A binder on a helical surface has to cover exposed hydrophobic side chains while satisfying the polar groups around them, which resist losing their water. This site on a DUF5082 domain-containing protein from Pantoea dispersa poses that problem, with leucines and isoleucines lying among acidic residues, asparagines and a histidine.

The target sequence is: MSALSARYEGALKENQDMKYALSAADSGERRRADELKESRLGALNAALLSISNRITETHKELYETSATAAYYQKECEKNDGGAFSNTCEMASRYGLQAASLREQIGSLEKNAEILNEQILALDSKG

The starting nanobody (VHH) is: QVQLVETGGGLVQAGGSLRLSCAASGSTSALSLMGWFRQAPGKEREFVATIRRRRGITYYADSVKGRFTISRDNGKNMVYLQMHSLKPEDTAIYYCAASVLRITTDPANYVYWGQGTQVTVSS

This is the structural model for those sequences.
Amino acid sequence: MSALSARYEGALKENQDMKYALSAADSGERRRADELKESRLGALNAALLSISNRITETHKELYETSATAAYYQKECEKNDGGAFSNTCEMASRYGLQAASLREQIGSLEKNAEILNEQILALDSKG
Amino acid sequence: QVQLVETGGGLVQAGGSLRLSCAASGSTSALSLMGWFRQAPGKEREFVATIRRRRGITYYADSVKGRFTISRDNGKNMVYLQMHSLKPEDTAIYYCAASVLRITTDPANYVYWGQGTQVTVSS
């Protein structure tokens, strides 16, 4: 009975030691995962800010280009379109440039949506 | 392209109430934050209130805390500003604005703006 009791207590201690070691390793993995998550969120937020600034800059360029297109359109209408006027061709060219800038804004907005979805997936609070 | 349209401005007596509405349309899925700014004559545009579109978390300027409430509808494309206990210093053009960022009170970080609605508070 004494030798059997000692074997039982030895096995119990080994089981408890193994559970402690597994819990400590799991805690270290959770700490590393939390650090990687915070680094990833930081990078995603920085990218989102860069996209926000780019959208602002592109909107400004679109406004200026659209105003230029409108100016040449009015000049084209003054000439009745009856002469081969450079102003009508300039109105068309700036109009096409404005359309390209609108496409760029759309692409930037899609990228912002994607980044926000990635942030929401990482951030438990949303 | 995102469009913001404000409604609900007007003339009200001091101590009165108004409710402003902002409808967002277009490619609104990029928008994380919607809110309100105001600009009185001769002053800089100032932050009033903002709400996170998805979570509904709100932020207020100190000058309006306890008097103004920002909220959104279930579709997340409408934002409201309920104003109570209005004072003459609340007189301004109120702008709806939106950002792709999750937290900011800096107007430079709001990339979409409405045309504004006038709120006038008479004494």

All structures and changes in binding here are predictions, not measurements. Numbering runs sequentially along each chain rather than by an antibody scheme. Each mutant is made from the best design so far, the incumbent, and compared with it.

V100T, in CDR3, is predicted to diminish binding greatly. Binder Val100 rests against target Leu48, Ser52 and Ala112, and its backbone hydrogen-bonds to target Asn116. Threonine has nearly the same shape, yet the mutant cannot be placed reliably. A hydroxyl is probably costly in this largely nonpolar spot.

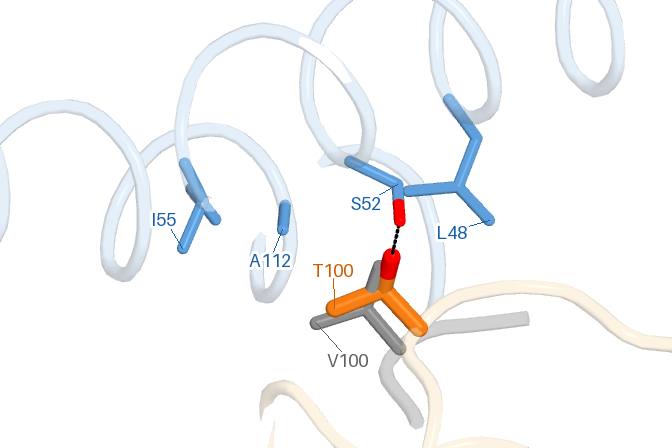
V100T near target Leu48, Ser52, Ile55 and Ala112, with the old side chain gray, the new one orange and target residues blue. Here and below, any dashes link polar atoms that lie close in one sampled model; a bond that most other predictions lack is treated as absent in the text.

S32A/R102V/I103S is a better predicted binder and becomes the incumbent. In CDR1, Ala32 gives up serine's hydrogen bond to target Asn116. In CDR3, Val102 keeps arginine's contact with target Ile119 but loses its salt bridge to Asp123, while binder position 103 makes no lasting contact either way. These losses do not explain the gain, and no single substitution can be credited.

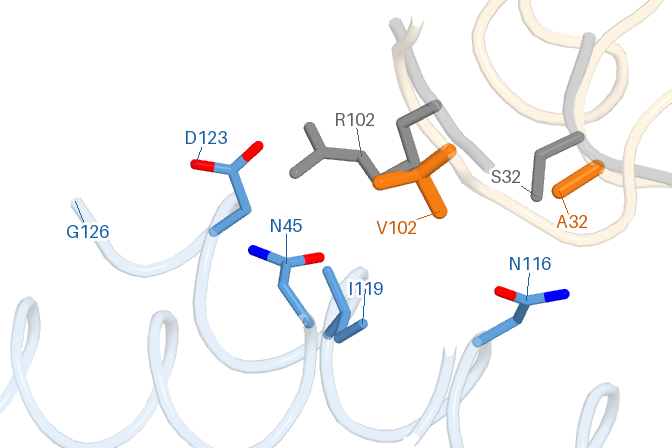
R102V and S32A near target Asn116, Ile119 and Asp123.

With D106E, predicted affinity increases, and the substitution is carried forward. This CDR3 side chain keeps its charge and grows by one methylene. Neither version touches the target consistently, so the contacts offer no explanation.

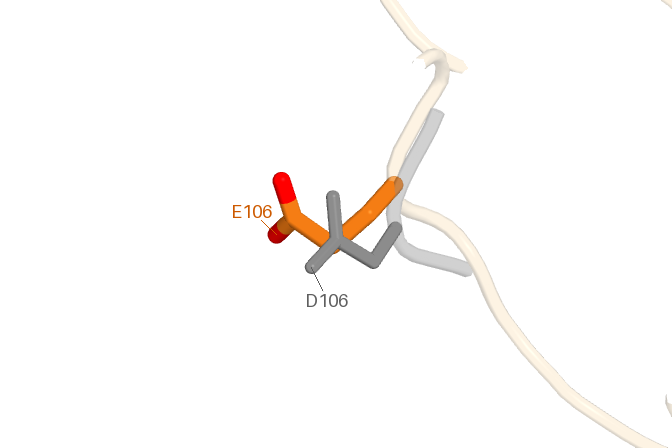
D106E, with no target residue close enough to draw.

S29N is computed to be unfavorable. Ser29 in CDR1 hydrogen-bonds to target Glu113, whereas the longer asparagine only lies against it. Binder Ser27 gains a hydrogen bond to target Glu109, but binder Tyr112 loses one to target His59. A short hydroxyl side chain seems better placed for the Glu113 carboxylate.

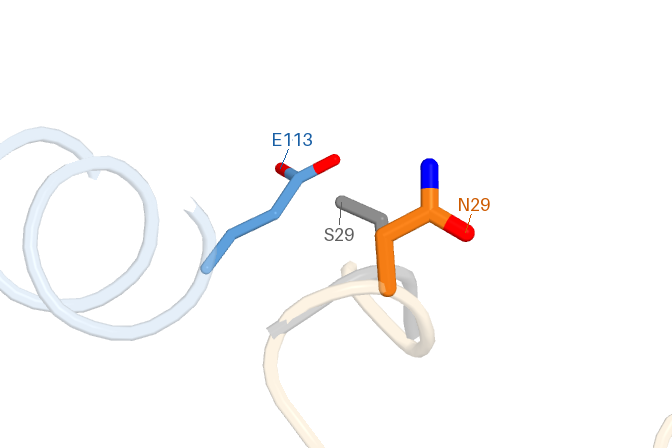
S29N beside target Glu113.

R54K/V100P/V111Q is predicted to bind far more weakly. In the incumbent, Arg54 of CDR2 touches target Leu120, and the CDR3 valines both touch target Ile55. The mutant has no dependable binding geometry. Proline restricts the backbone and removes its amide hydrogen, which could disturb the bond to target Asn116, while glutamine brings a polar group to a hydrophobic contact. Their effects cannot be separated.

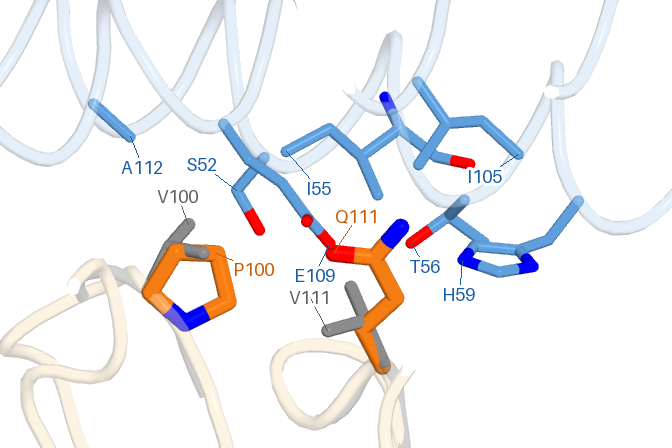
V100P and V111Q, laid onto the earlier design's pose, near target Ser52, Ile55 and Ala112.

R55G/I57G, in CDR2, is predicted to boost binding and becomes the incumbent. Binder Arg55 had touched target Leu120, binder Ile57 had no steady partner, and neither glycine has one. However, binder Arg52 now lies against target Leu120, and binder Arg54 hydrogen-bonds to target Asn116. Less bulk or a freer backbone may let these neighbors settle onto the helix.

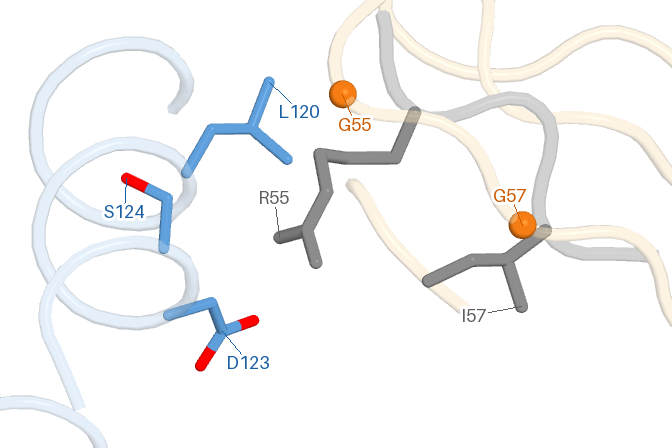
R55G and I57G near target Leu120, Asp123 and Ser124.

S29L is a poorer predicted binder. Leucine reaches target Glu109, Lys110 and Glu113 but cannot make serine's hydrogen bond. Binder Arg53 and Arg54 gain salt bridges to target Glu113, while binder Ala30 and Ala32 lose their hold on target Asn116 and binder Arg52 loses its bridge to target Asp123. As with asparagine, extra bulk apparently fails to replace the hydroxyl.

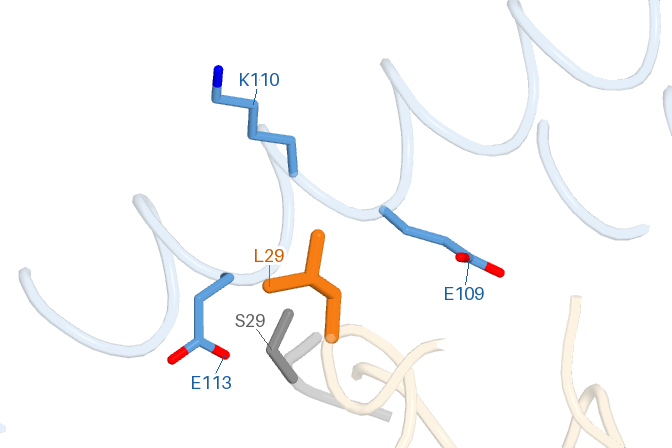
S29L near target Glu109, Lys110 and Glu113.

With A30G/Y112L, predicted affinity decreases sharply. Tyr112 in CDR3 both nestles against and hydrogen-bonds to target His59 and Glu109; leucine holds neither. Gly30 in CDR1 makes backbone hydrogen bonds to target Glu113 and Asn116 but lacks alanine's contact with Glu109, and binder Ser29 loses its hydrogen bond. New salt bridges to target Glu113 appear insufficient to offset these losses.

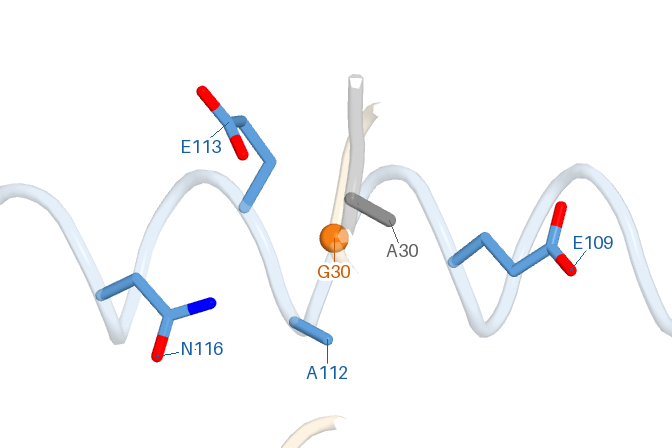
A30G near target Glu109, Glu113 and Asn116.

V100L/Y112S is computed to be strongly unfavorable, and no trustworthy complex emerges. Leucine is hydrophobic but may not fit valine's space among target Leu48, Ser52 and Ala112. Serine retains a hydroxyl but is probably too short to reach tyrosine's partners. Either substitution could be responsible.

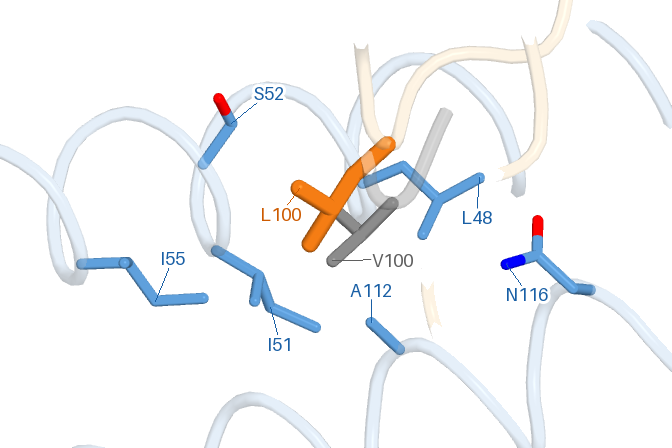
V100L near target Leu48, Ser52, Ile55 and Ala112.

R52V/V111N/Y112R is a much poorer predicted binder. It removes the charge that pairs with target Asp123, the nonpolar side chain on target Ile55 and the ring against target His59. Arginine might in principle pair with target Glu109, but the mutant's placement is too uncertain to assign new contacts.

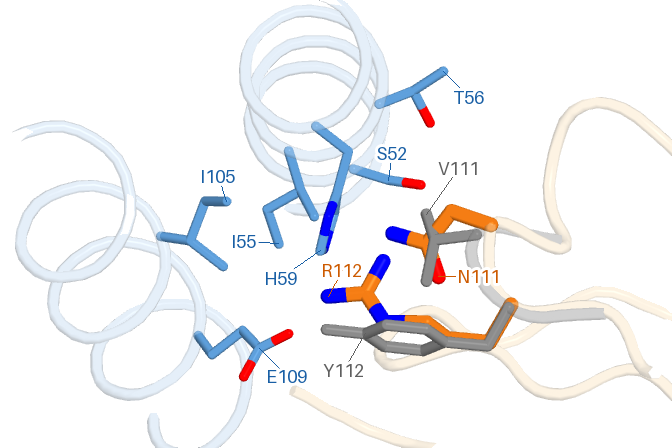
Y112R and V111N, laid onto the earlier design's pose, near target Ile55, His59 and Glu109.

A32N/L101I is predicted to diminish binding markedly. Binder Asn32 adds a hydrogen bond to target Asn116, while Ile101 in CDR3 keeps target Leu48 and Leu49 but loses Ser52. Binder Arg52 also lets go of target Leu120 and Asp123, and binder Arg54 of target Asn116. Asparagine may displace CDR2, or isoleucine's branching may fit less well. One new hydrogen bond can come with losses across the interface.

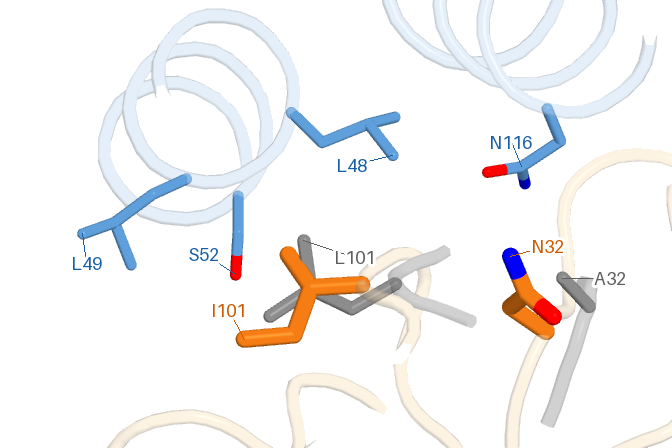
L101I and A32N near target Leu48, Leu49, Ser52 and Asn116.

S27F/Y112F is predicted to bind much more weakly. In CDR1, Phe27 lies against target Glu109 and Lys110, where serine only grazed Glu109. Binder Phe112 still touches target His59 but loses tyrosine's hydrogen bonds, and binder Gln1, Arg54 and Leu101 also lose contacts. The missing hydroxyl is a plausible cause, although it is not tested alone.

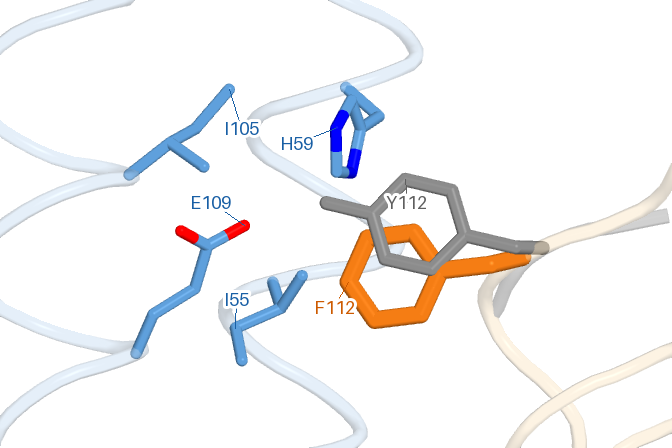
Y112F near target Ile55, His59, Ile105 and Glu109.

For S29G/A30Y/Y112L, predicted affinity decreases steeply. Binder Tyr30 gains a hydrogen bond to target Glu109, but binder Gly29 merely brushes target Glu113 and binder Leu112 again finds no stable partner. Binder Arg52 and Arg54 lose contacts too. In this combination, a tyrosine in CDR1 does not seem to stand in for the one in CDR3.

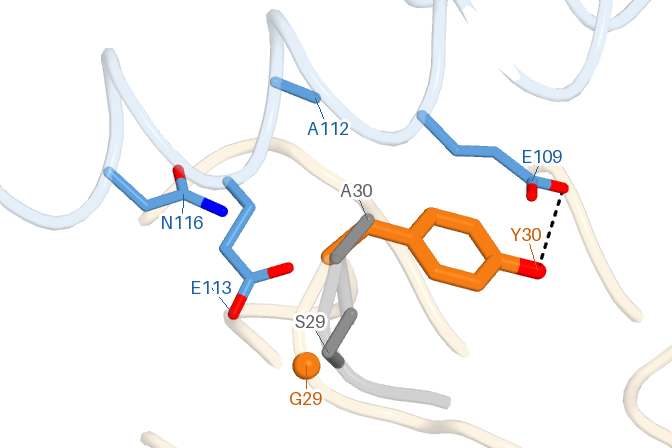
A30Y and S29G near target Glu109, Glu113 and Asn116.

S29V/A30F/R52Y is computed to be highly unfavorable. Binder Val29 and Phe30 both press against target Glu113, with serine's hydrogen bond gone. Binder Tyr52 keeps neither of arginine's contacts, with target Leu120 and Asp123. Covering a carboxylate with nonpolar groups while abandoning a salt bridge is probably a poor exchange.

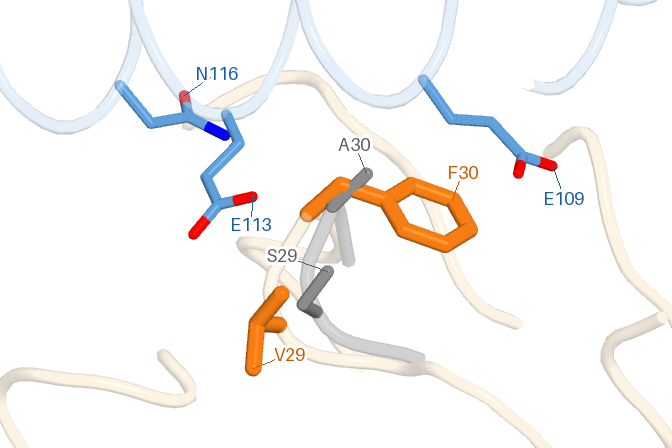
A30F and S29V near target Glu109, Glu113 and Asn116.

A32T/R54G/Y112F is a far poorer predicted binder. It enlarges the alanine beside target Asn116, deletes the arginine side chain that bonds to that residue, and removes the hydroxyl serving target His59 and Glu109. Lost hydrogen bonds may account for this, but without a reliable bound structure the cause stays uncertain.

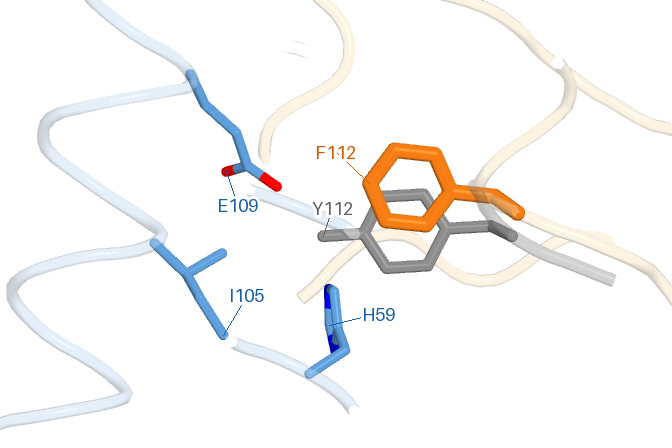
Y112F near target His59, Ile105 and Glu109.

The best design overall carries S32A/R55G/I57G/R102V/I103S/D106E and is predicted to bind far more tightly than the starting nanobody, with a confidently modelled interface.

Its sequence is: QVQLVETGGGLVQAGGSLRLSCAASGSTSALALMGWFRQAPGKEREFVATIRRRGGGTYYADSVKGRFTISRDNGKNMVYLQMHSLKPEDTAIYYCAASVLVSTTEPANYVYWGQGTQVTVSS

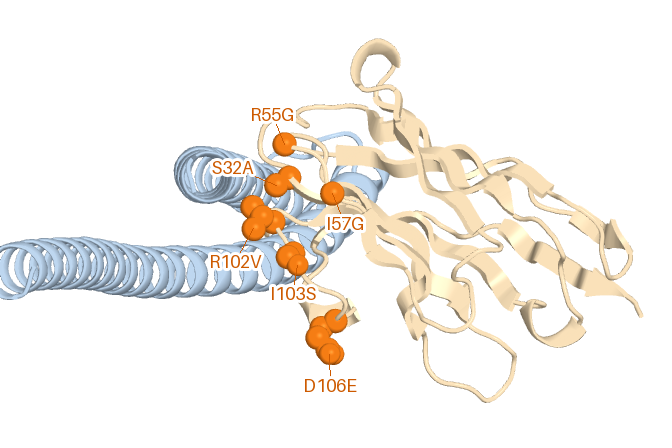
The final complex, with the target pale blue, the binder pale orange and side chains that differ from the start as orange spheres.

The predictions favor a binder whose CDR3 covers the target's hydrophobic surface with aliphatic side chains: Val100 against target Leu48, Ser52 and Ala112, Leu101 against target Leu48 and Leu49, Val111 against target Ile55, and Val102 against target Ile119 and Leu120. The evidence is cleanest for binder Val100, where even threonine is strongly disfavored.

Around that core, they favor well-placed polar partners: binder Ser29 for target Glu113, binder Tyr112 for target His59 and Glu109, and binder Arg52 and Arg54 for target Asp123 and Asn116, respectively. Every mutant lacking Tyr112 fares much worse, though each carries other substitutions. Small residues appear to suit the positions nearby, with alanine at binder positions 30 and 32 and glycine at 55 and 57. The predictions argue against polar groups in the hydrophobic core, added bulk in CDR1, and extra contacts bought at the expense of the tyrosine's or Ser29's hydrogen bonds.